# Fitting a nanobody to a type 12 methyltransferase

Let's begin with the surface our binder covered: a patch of strands, helix and loops on a type 12 methyltransferase from Kineosporiaceae, where charged side chains lay among hydrophobic ones.

Here is the target: MGDRSTDRTTTRTSLEERVAKERGRPRTSTVLWEGVQRLLADAAAAPGAGELTVVDLGGGTGGLAVRVAALGHRVVVVDPSPDALAALERRTVEAGLSDRVRALQGDATDLAAVLEPGRADVLLCHGVLEVVDDPRAALRAAHDALRPGGRLSLLVAQWPASVLARVLSGHLDQALHVLSDADHRWSGHDPLRRRFDRASATALAQGAGFTVTAVEGTRTFSDVVPSTRTESDADVELLRRLEALASTSPELLGLAGHLHLHATR

And here is the starting nanobody: QLQLVESGGGLVQAGGSLRLSCTASGSVAAMGWFRQGPGKEREFVASISWSDGITYYADSVKGRFTISRDNAKNTLYLQMNSLKSEDTAVYYCAAHAADDDWIEWDHWGKGTRVTVSS

Computed backbone of the complex, before any changes:
């Protein structure tokens, strides 16, 4: 048994929770960030809008929250993990953005417990519906937290891409299981409780009262290309170009690792 | 410095009605009611925006409770009808201050007890 001091255990638990949260949570790709920027720009263009109040639901250690705050918006990160929120607070101090980011411990299915309903201009719900007990309740809470006309950025894992990823990694039994499983999991060790497709994600958002205004694909190729093929600047640029073109291609949308939905309350 | 003072709690028979009040000492952007039953976490009941009067209700009280405001008296009300034993709780007033651009509930009253007897 190596070192197990309280300091090491506390530090490793915080880092391990952050890594585990980020592993189960999609990383921000260039396509995703550009989509979020467009959504924020559209929200800010409304009469009288200016500086936005953005809720980052399940925002974890705040990688996206800090980027949004750097644009001049107020960001409230709501996350159930106190350790993730402590890491977020350290990151915001380091970035000089403490006056634009607030951390609240809360449950995705009961935002009214910590936030006045009807006040958020934009809500980011990225990688949340795959892991919560009740995704319908989470979207209803998101809907009620938004002001009328407020916008939702919804990012969800897509199951057809998981089938392909399992096949390419040689796990044919897991790929078959994704196809047949009601929640599209590849095994009992799957970190996600469920995966979506365009139809199911759209229906879920509509059932919570949203109007879906755009659907884009992210990480269509990035998670299946070998890392040795993304080390040169030229290959990185080619992959970025491929991802950008795929993001709005109807023919490639079903292969995207994640779907990014824009919706309006 | 914003203070919230609740009143109107008490003992009432199941099926009965009760009206709670909460007066704020300063300007508010919104006010709401929360409750905490025995052995339970505090839960949202209802809220109202001070400027436009838009209301929100928890599913468990919708149709039975009505939140309202009187801007002249700076007072929040909760009309509770068709009370059930499950409504037994300490009821708290909460507010979002008018000079605060953030959206979290940041001011709380001390609570008023409601007991619904069968």
């Amino acid at each position: 048994m190596g070192d197990r001091s309280t300091d090491r255990t506390t530090t490793r638990t915080s880092l391990e929770e952050r890594v585990a949260k980020e592993r189960g949570r999609p990383r921000t790709s260039t396509v995703l960030w550009e989509g979020v920027q467009r959504l924020l720009a559209d929200a800010a263009a409304a009469p009288g809008a200016g500086e936005l109040t953005v809720v980052d639901l399940g925002g974890g250690t705040g990688g996206l929250a800090v980027r949004v705050a750097a644009l001049g918006h107020r960001v409230v990160v709501v996350d159930p993990s106190p350790d993730a929120l402590a890491a977020l607070e350290r990151r915001t101090v380091e970035a000089g953005l403490s006056d634009r980011v607030r951390a609240l411990q809360g449950d995705a299915t009961d935002l009214a417990a910590v936030l006045e309903p009807g006040r958020a201009d934009v809500l980011l719900c990225h990688g949340v519906l795959e892991v919560v007990d009740d995704p319908r309740a989470a979207l209803r809470a998101a809907h009620d937290a938004l002001r009328p006309g407020g916008r939702l950025s919804l990012l969800v894992a897509q199951w057809p891409a998981s089938v392909l990823a399992r096949v390419l990694s040689g796990h044919l039994d897991q790929a078959l299981h994704v196809l047949s499983d009601a929640d599209h999991r590849w095994s009992g060790h799957d970190p996600l409780r469920r995966r979506f497709d365009r139809a199911s994600a759209t229906a879920l958002a509509q059932g919570a009262g949203f109007t879906v205004t755009a659907v884009e694909g992210t990480r269509t190729f990035s998670d299946v290309v070998p890392s040795t093929r993304t080390e040169s600047d030229a290959d990185v640029e080619l992959l970025r170009r491929l991802e950008a073109l795929a993001s709005t291609s109807p023919e490639l949308l079903g292969l995207a690792g994640h779907l990014h939905l824009h919706a309006t309350r | 410095q914003l203070q919230l003072v609740e009143s109107g709690g008490g003992l009432v028979q199941a099926g009965g009605s009760l009206r709670l009040s909460c007066t704020a000492s300063g300007s508010v952007a919104a006010m709401g009611w929360f409750r905490q039953g025995p052995g339970k976490e505090r839960e949202f009941v209802a809220s109202i925006s001070w400027s436009d009067g838009i209301t929100y209700y928890a599913d468990s009280v919708k149709g039975r409770f009505t939140i309202s405001r009187d801007n002249a008296k700076n007072t929040l009300y909760l009309q509770m009808n068709s009370l059930k034993s499950e409504d037994t709780a300490v009821y708290y007033c909460a507010a979002h201050a008018a000079d605060d651009d953030w959206i979290e509930w940041d001011h709380w009253g001390k609570g008023t007890r409601v007991t619904v007897s069968s």

Every structure and outcome you'll meet was computed, and none was measured. Edits always refer to the binder.

## Asp101→Tyr and Ile103→Arg

Relative to the start, Asp101→Tyr with Ile103→Arg seemed to leave predicted complex formation about the same. Tyr101 still lay against target Arg74 and added hydrogen bonds to it and to target Glu51. Arg103 traded packing on target Thr53 and Leu115 for a salt bridge with target Glu116, close to the like charge of target Arg119. Gains and losses may have cancelled, and the start stayed in place.

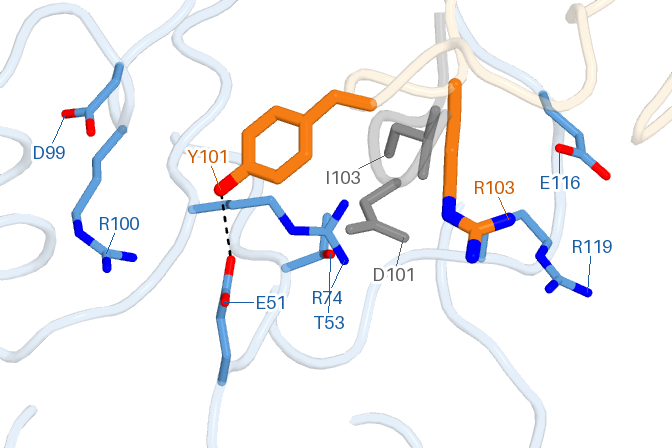
Ile103→Arg and Asp101→Tyr, with old side chains gray, new ones orange, and target residues including Arg74, Glu116 and Arg119 blue. In every panel, a dashed line is a polar contact in that particular model; some don't hold up in repeat predictions, and the text doesn't count them.

## Ser47→Gly and Ile103→Leu

Ser47→Gly with Ile103→Leu seemed to hurt predicted binding badly. Ser47 had only grazed target Pro117, whereas Ile103 had nestled against target Thr53, Leu115 and Arg119. Leucine branches differently and glycine loosens a backbone, but this candidate could not be placed reliably, so the cause stayed open.

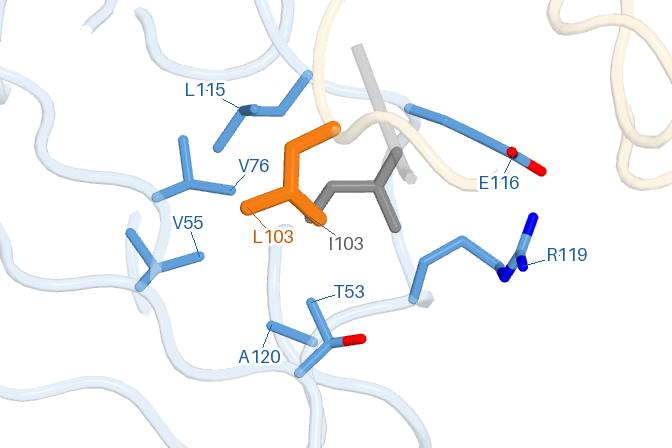
Ile103→Leu, overlaid on the earlier pose, with target Thr53, Leu115 and Arg119.

## Ala30→Pro, Tyr56→Phe and His96→Arg

When Ala30→Pro, Tyr56→Phe and His96→Arg were modeled, the complex was greatly destabilized. Ala30 had rested on target Glu116, His96 had brushed it, and Tyr56 had hydrogen-bonded to target Arg265. No trustworthy pose emerged. Proline's rigidity or the missing tyrosine hydroxyl might have mattered, but this candidate couldn't separate the three edits.

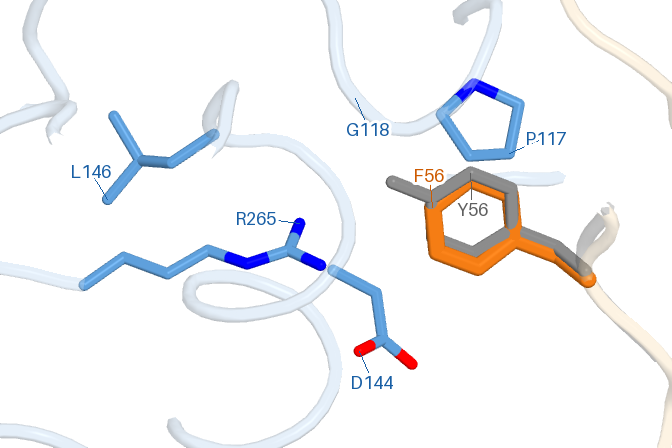
Tyr56→Phe, overlaid on the earlier pose, with target Pro117, Asp144 and Arg265.

## His96→Arg and Asp101→Pro

By the model's reckoning, His96→Arg with Asp101→Pro made a far stronger binder than the start. Where histidine had hardly reached target Glu116, Arg96 formed a salt bridge, despite target Arg119 nearby. Pro101 lay against target Arg74, as aspartate had.

The bridge is a plausible explanation, though proline may have contributed. Arg96 also appeared in the previous candidate, which suggests its companions caused that loss. Both new edits were carried forward.

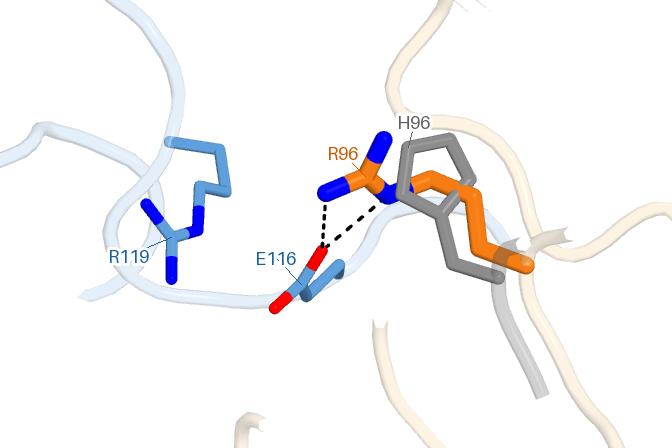
His96→Arg with target Glu116 and Arg119.

## Arg96→Trp and Ile103→His

Arg96→Trp with Ile103→His sharply reduced predicted affinity, and the pair was dropped. There was no dependable pose to inspect. Still, tryptophan cannot replace the salt bridge to target Glu116, and polar histidine may have suited target Leu115 and Ala120 less than isoleucine had.

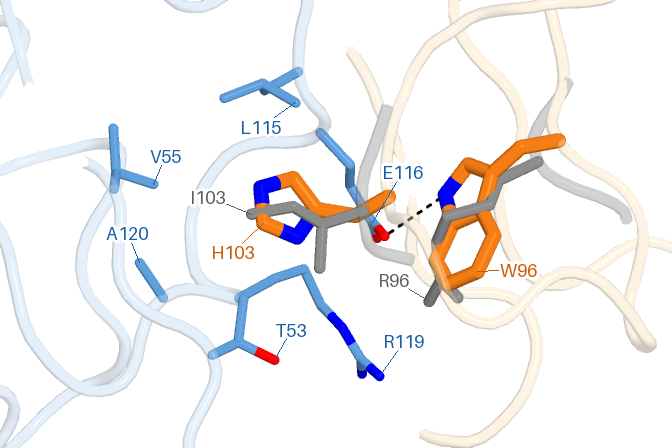
Ile103→His and Arg96→Trp with target Leu115, Glu116 and Arg119.

## Arg96→His, Trp102→Asp and Ile103→Thr

Relative to the best design so far, Arg96→His, Trp102→Asp and Ile103→Thr seemed to strongly disfavor complex formation in the model. Binder Trp102 had spread across target Arg74, Val76, Arg100, Val101 and Arg102. The new contacts couldn't be established, but giving up the Arg96 bridge while making two hydrophobic side chains small and polar probably removed too much.

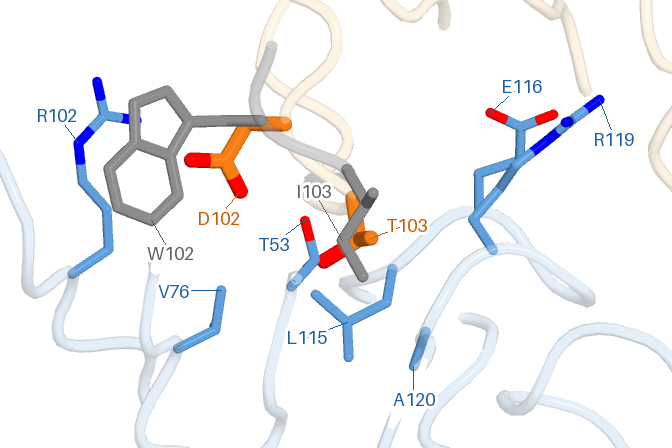
Trp102→Asp and Ile103→Thr, overlaid on the earlier pose, with target Val76, Arg102 and Leu115.

## Pro101→Gln, Trp102→Met and Glu104→Ile

Pro101→Gln, Trp102→Met and Glu104→Ile seemed to help predicted binding, and all three were kept. Gln101 added a backbone hydrogen bond to target Arg74, and Met102 touched the same residues as tryptophan. Ile104 gave up a salt bridge with target Arg102 and packed against it instead, reaching target Val76 while keeping target Leu104.

Notice that binder Tyr56 also lost its contacts with target Asp144 and Arg265. Extra hydrophobic packing may have outweighed these losses, though no single edit can take the credit.

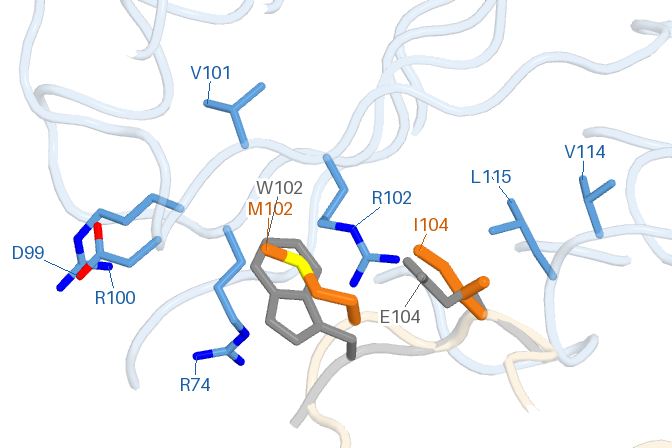
Trp102→Met and Glu104→Ile with target Arg74, Arg100, Val101 and Arg102.

## Ser49→Thr, Ser51→Arg and Tyr56→Val

When Ser49→Thr, Ser51→Arg and Tyr56→Val were modeled, the complex was much less stable than with the best design so far. Target Arg119 lost both its hydrogen bond from binder position 49 and its salt bridge with binder Asp52. Val56 kept target Pro117 but no longer reached target Gly118, while position 51 made no lasting contact either way. A looser hold on this loop was the likely cost.

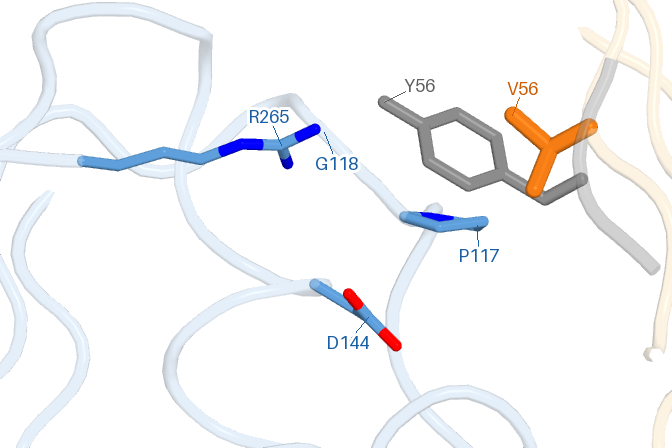
Tyr56→Val with target Pro117, Gly118, Asp144 and Arg265.

## Ser47→Asp and Ile104→Val

By the model's reckoning, Ser47→Asp with Ile104→Val made a far weaker binder than the best design so far. Without a credible pose, we can only infer why. Aspartate may have put an unwelcome charge beside target Pro117, or the shorter valine may have covered less of target Val76, Arg102 and Leu104.

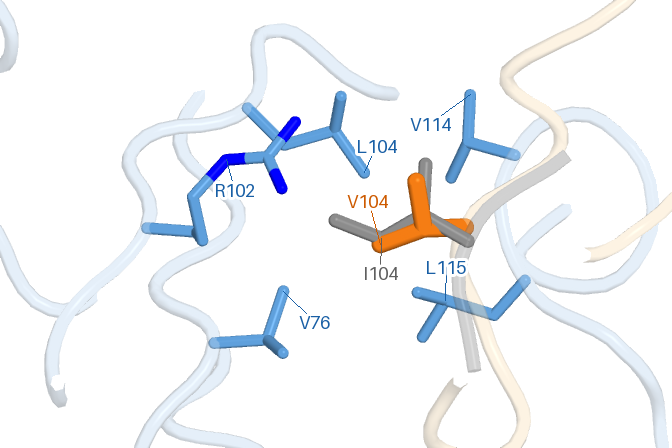
Ile104→Val, overlaid on the earlier pose, with target Val76, Arg102 and Leu104.

## Ser47→Asp and Ser51→Tyr

Ser47→Asp with Ser51→Tyr greatly reduced predicted affinity and left the binder's placement uncertain. Neither serine had made much contact, so the contacts don't explain it. Asp47, shared with the previous candidate, was a suspect, but it was never tested alone.

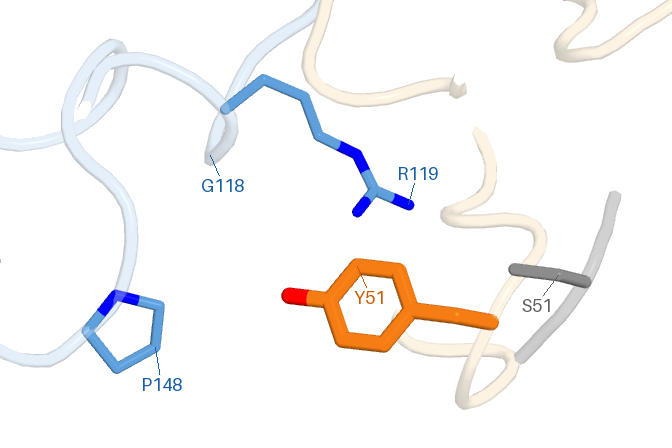
Ser51→Tyr, overlaid on the earlier pose, with target Gly118, Arg119 and Pro148.

## Ala29→Leu and Met102→Trp

Relative to the best design so far, Ala29→Leu with Met102→Trp seemed to favor the modeled complex, and both were carried forward. Ala29 had skimmed target Glu116, while Leu29 found no steady partner. Trp102 met the same residues as methionine, perhaps covering them more fully with its broad ring.

Elsewhere, binder Phe44 and Gln101 gained hydrogen bonds to target Asp110 and Arg74 respectively, and binder Arg96 settled against target Glu116. Either edit could have prompted those shifts.

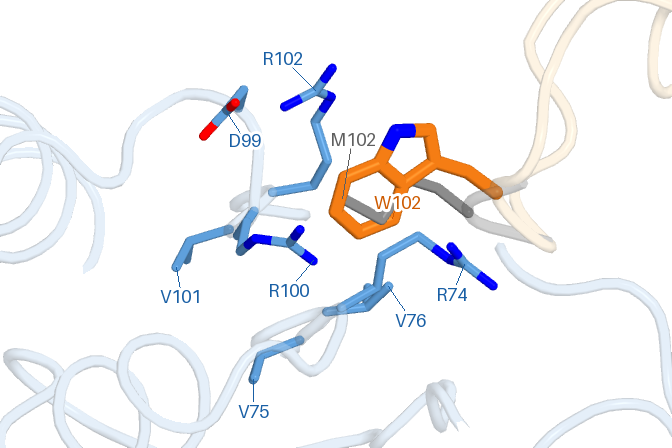
Met102→Trp with target Arg74, Val76, Arg100 and Arg102.

## Asp52→Thr, Tyr56→Thr and Ile103→Val

Asp52→Thr, Tyr56→Thr and Ile103→Val seemed to hurt predicted binding severely. Thr52 lost the salt bridge with target Arg119, Thr56 fell short of target Gly118, and Val103 no longer reached target Ala120, though its backbone hydrogen bond survived. These losses along one loop probably added up.

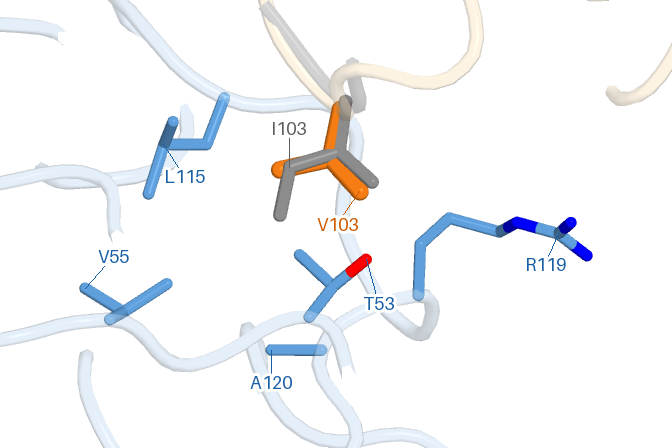
Ile103→Val with target Thr53, Leu115, Arg119 and Ala120.

## Ser47→Phe and Trp105→Gln

When Ser47→Phe and Trp105→Gln were modeled, the complex was heavily destabilized, with no convincing pose. Trp105 had lain along target Val114, Leu115 and Glu116, hydrogen-bonding to the backbone of target Ala112, Val114 and Leu115. Glutamine probably couldn't replace that ring, and phenylalanine may have crowded the space by target Pro117.

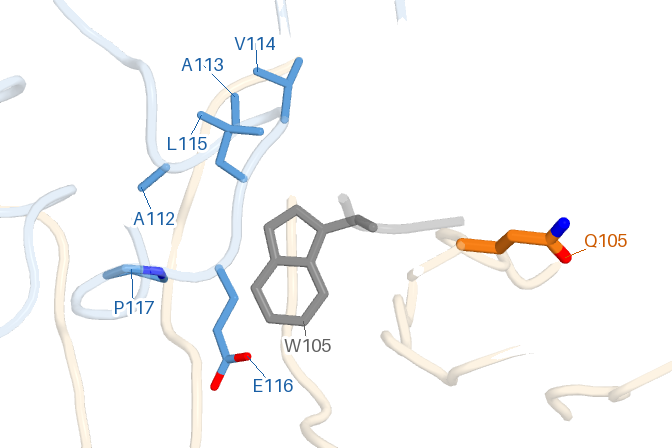
Trp105→Gln, overlaid on the earlier pose, with target Ala112 through Pro117.

## Ser49→Asp, Tyr56→Gln and Ile103→Val

Ser49→Asp, Tyr56→Gln and Ile103→Val left predicted affinity far below that of the best design so far. Asp49 replaced a hydrogen bond to target Arg119 with a salt bridge, but sat near the like charge of target Glu116. Gln56 lost target Gly118, Val103 lost target Ala120, and binder Phe44 lost its hydrogen bond. The new bridge apparently couldn't compensate.

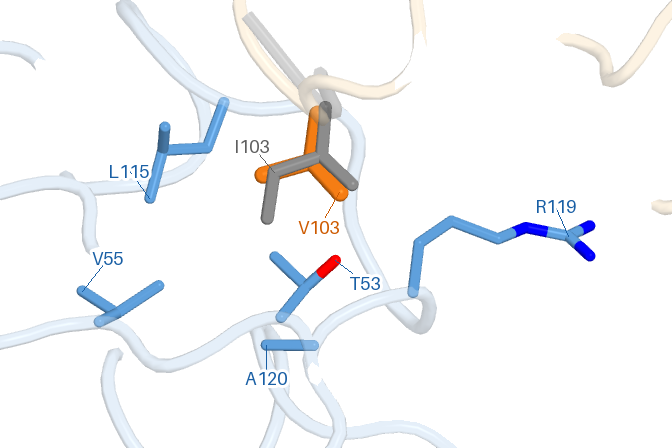
Ile103→Val with target Thr53, Val55, Leu115 and Ala120.

## What this target wants from a binder

The best design overall came from the Ala29→Leu and Met102→Trp candidate. It differed from the start by Ala29→Leu, His96→Arg, Asp101→Gln and Glu104→Ile, and was predicted to bind far better, with a confidently modeled interface.

Here is its sequence: QLQLVESGGGLVQAGGSLRLSCTASGSVLAMGWFRQGPGKEREFVASISWSDGITYYADSVKGRFTISRDNAKNTLYLQMNSLKSEDTAVYYCAARAADDQWIIWDHWGKGTRVTVSS

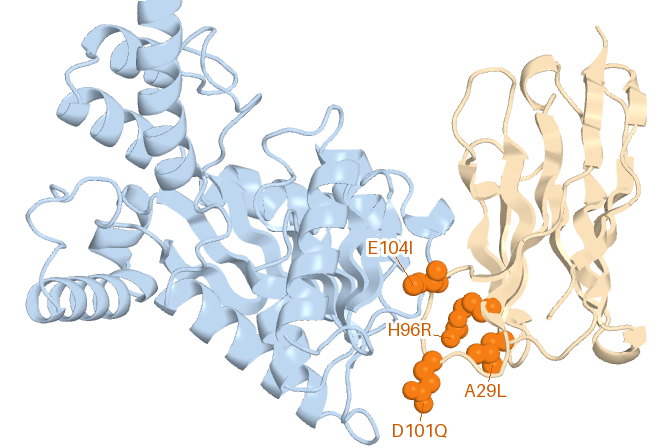
The whole final complex, with the target pale blue, the binder pale orange, and side chains that differ from the start as orange spheres.

So what should you take away? Edits always came in groups, but the predictions favored a hydrophobic run on the binder: Trp102 and Ile104 over the target's strands, Ile103 reaching target Leu115 and Ala120, and Trp105 bonded to the target's backbone. Binder Phe34, Phe44 and Tyr56 supplied further aromatic packing.

Around that core, they favored polar partners for the target's charges: binder Arg96 for target Glu116, binder Ser49 and Asp52 for target Arg119, and binder Gln101 for target Arg74.

They disfavored every combination that replaced binder Ser47, Tyr56 or Trp105, and none that replaced Ile103 came out ahead. On this surface, the predictions favored adding a salt bridge only where the packing was largely preserved.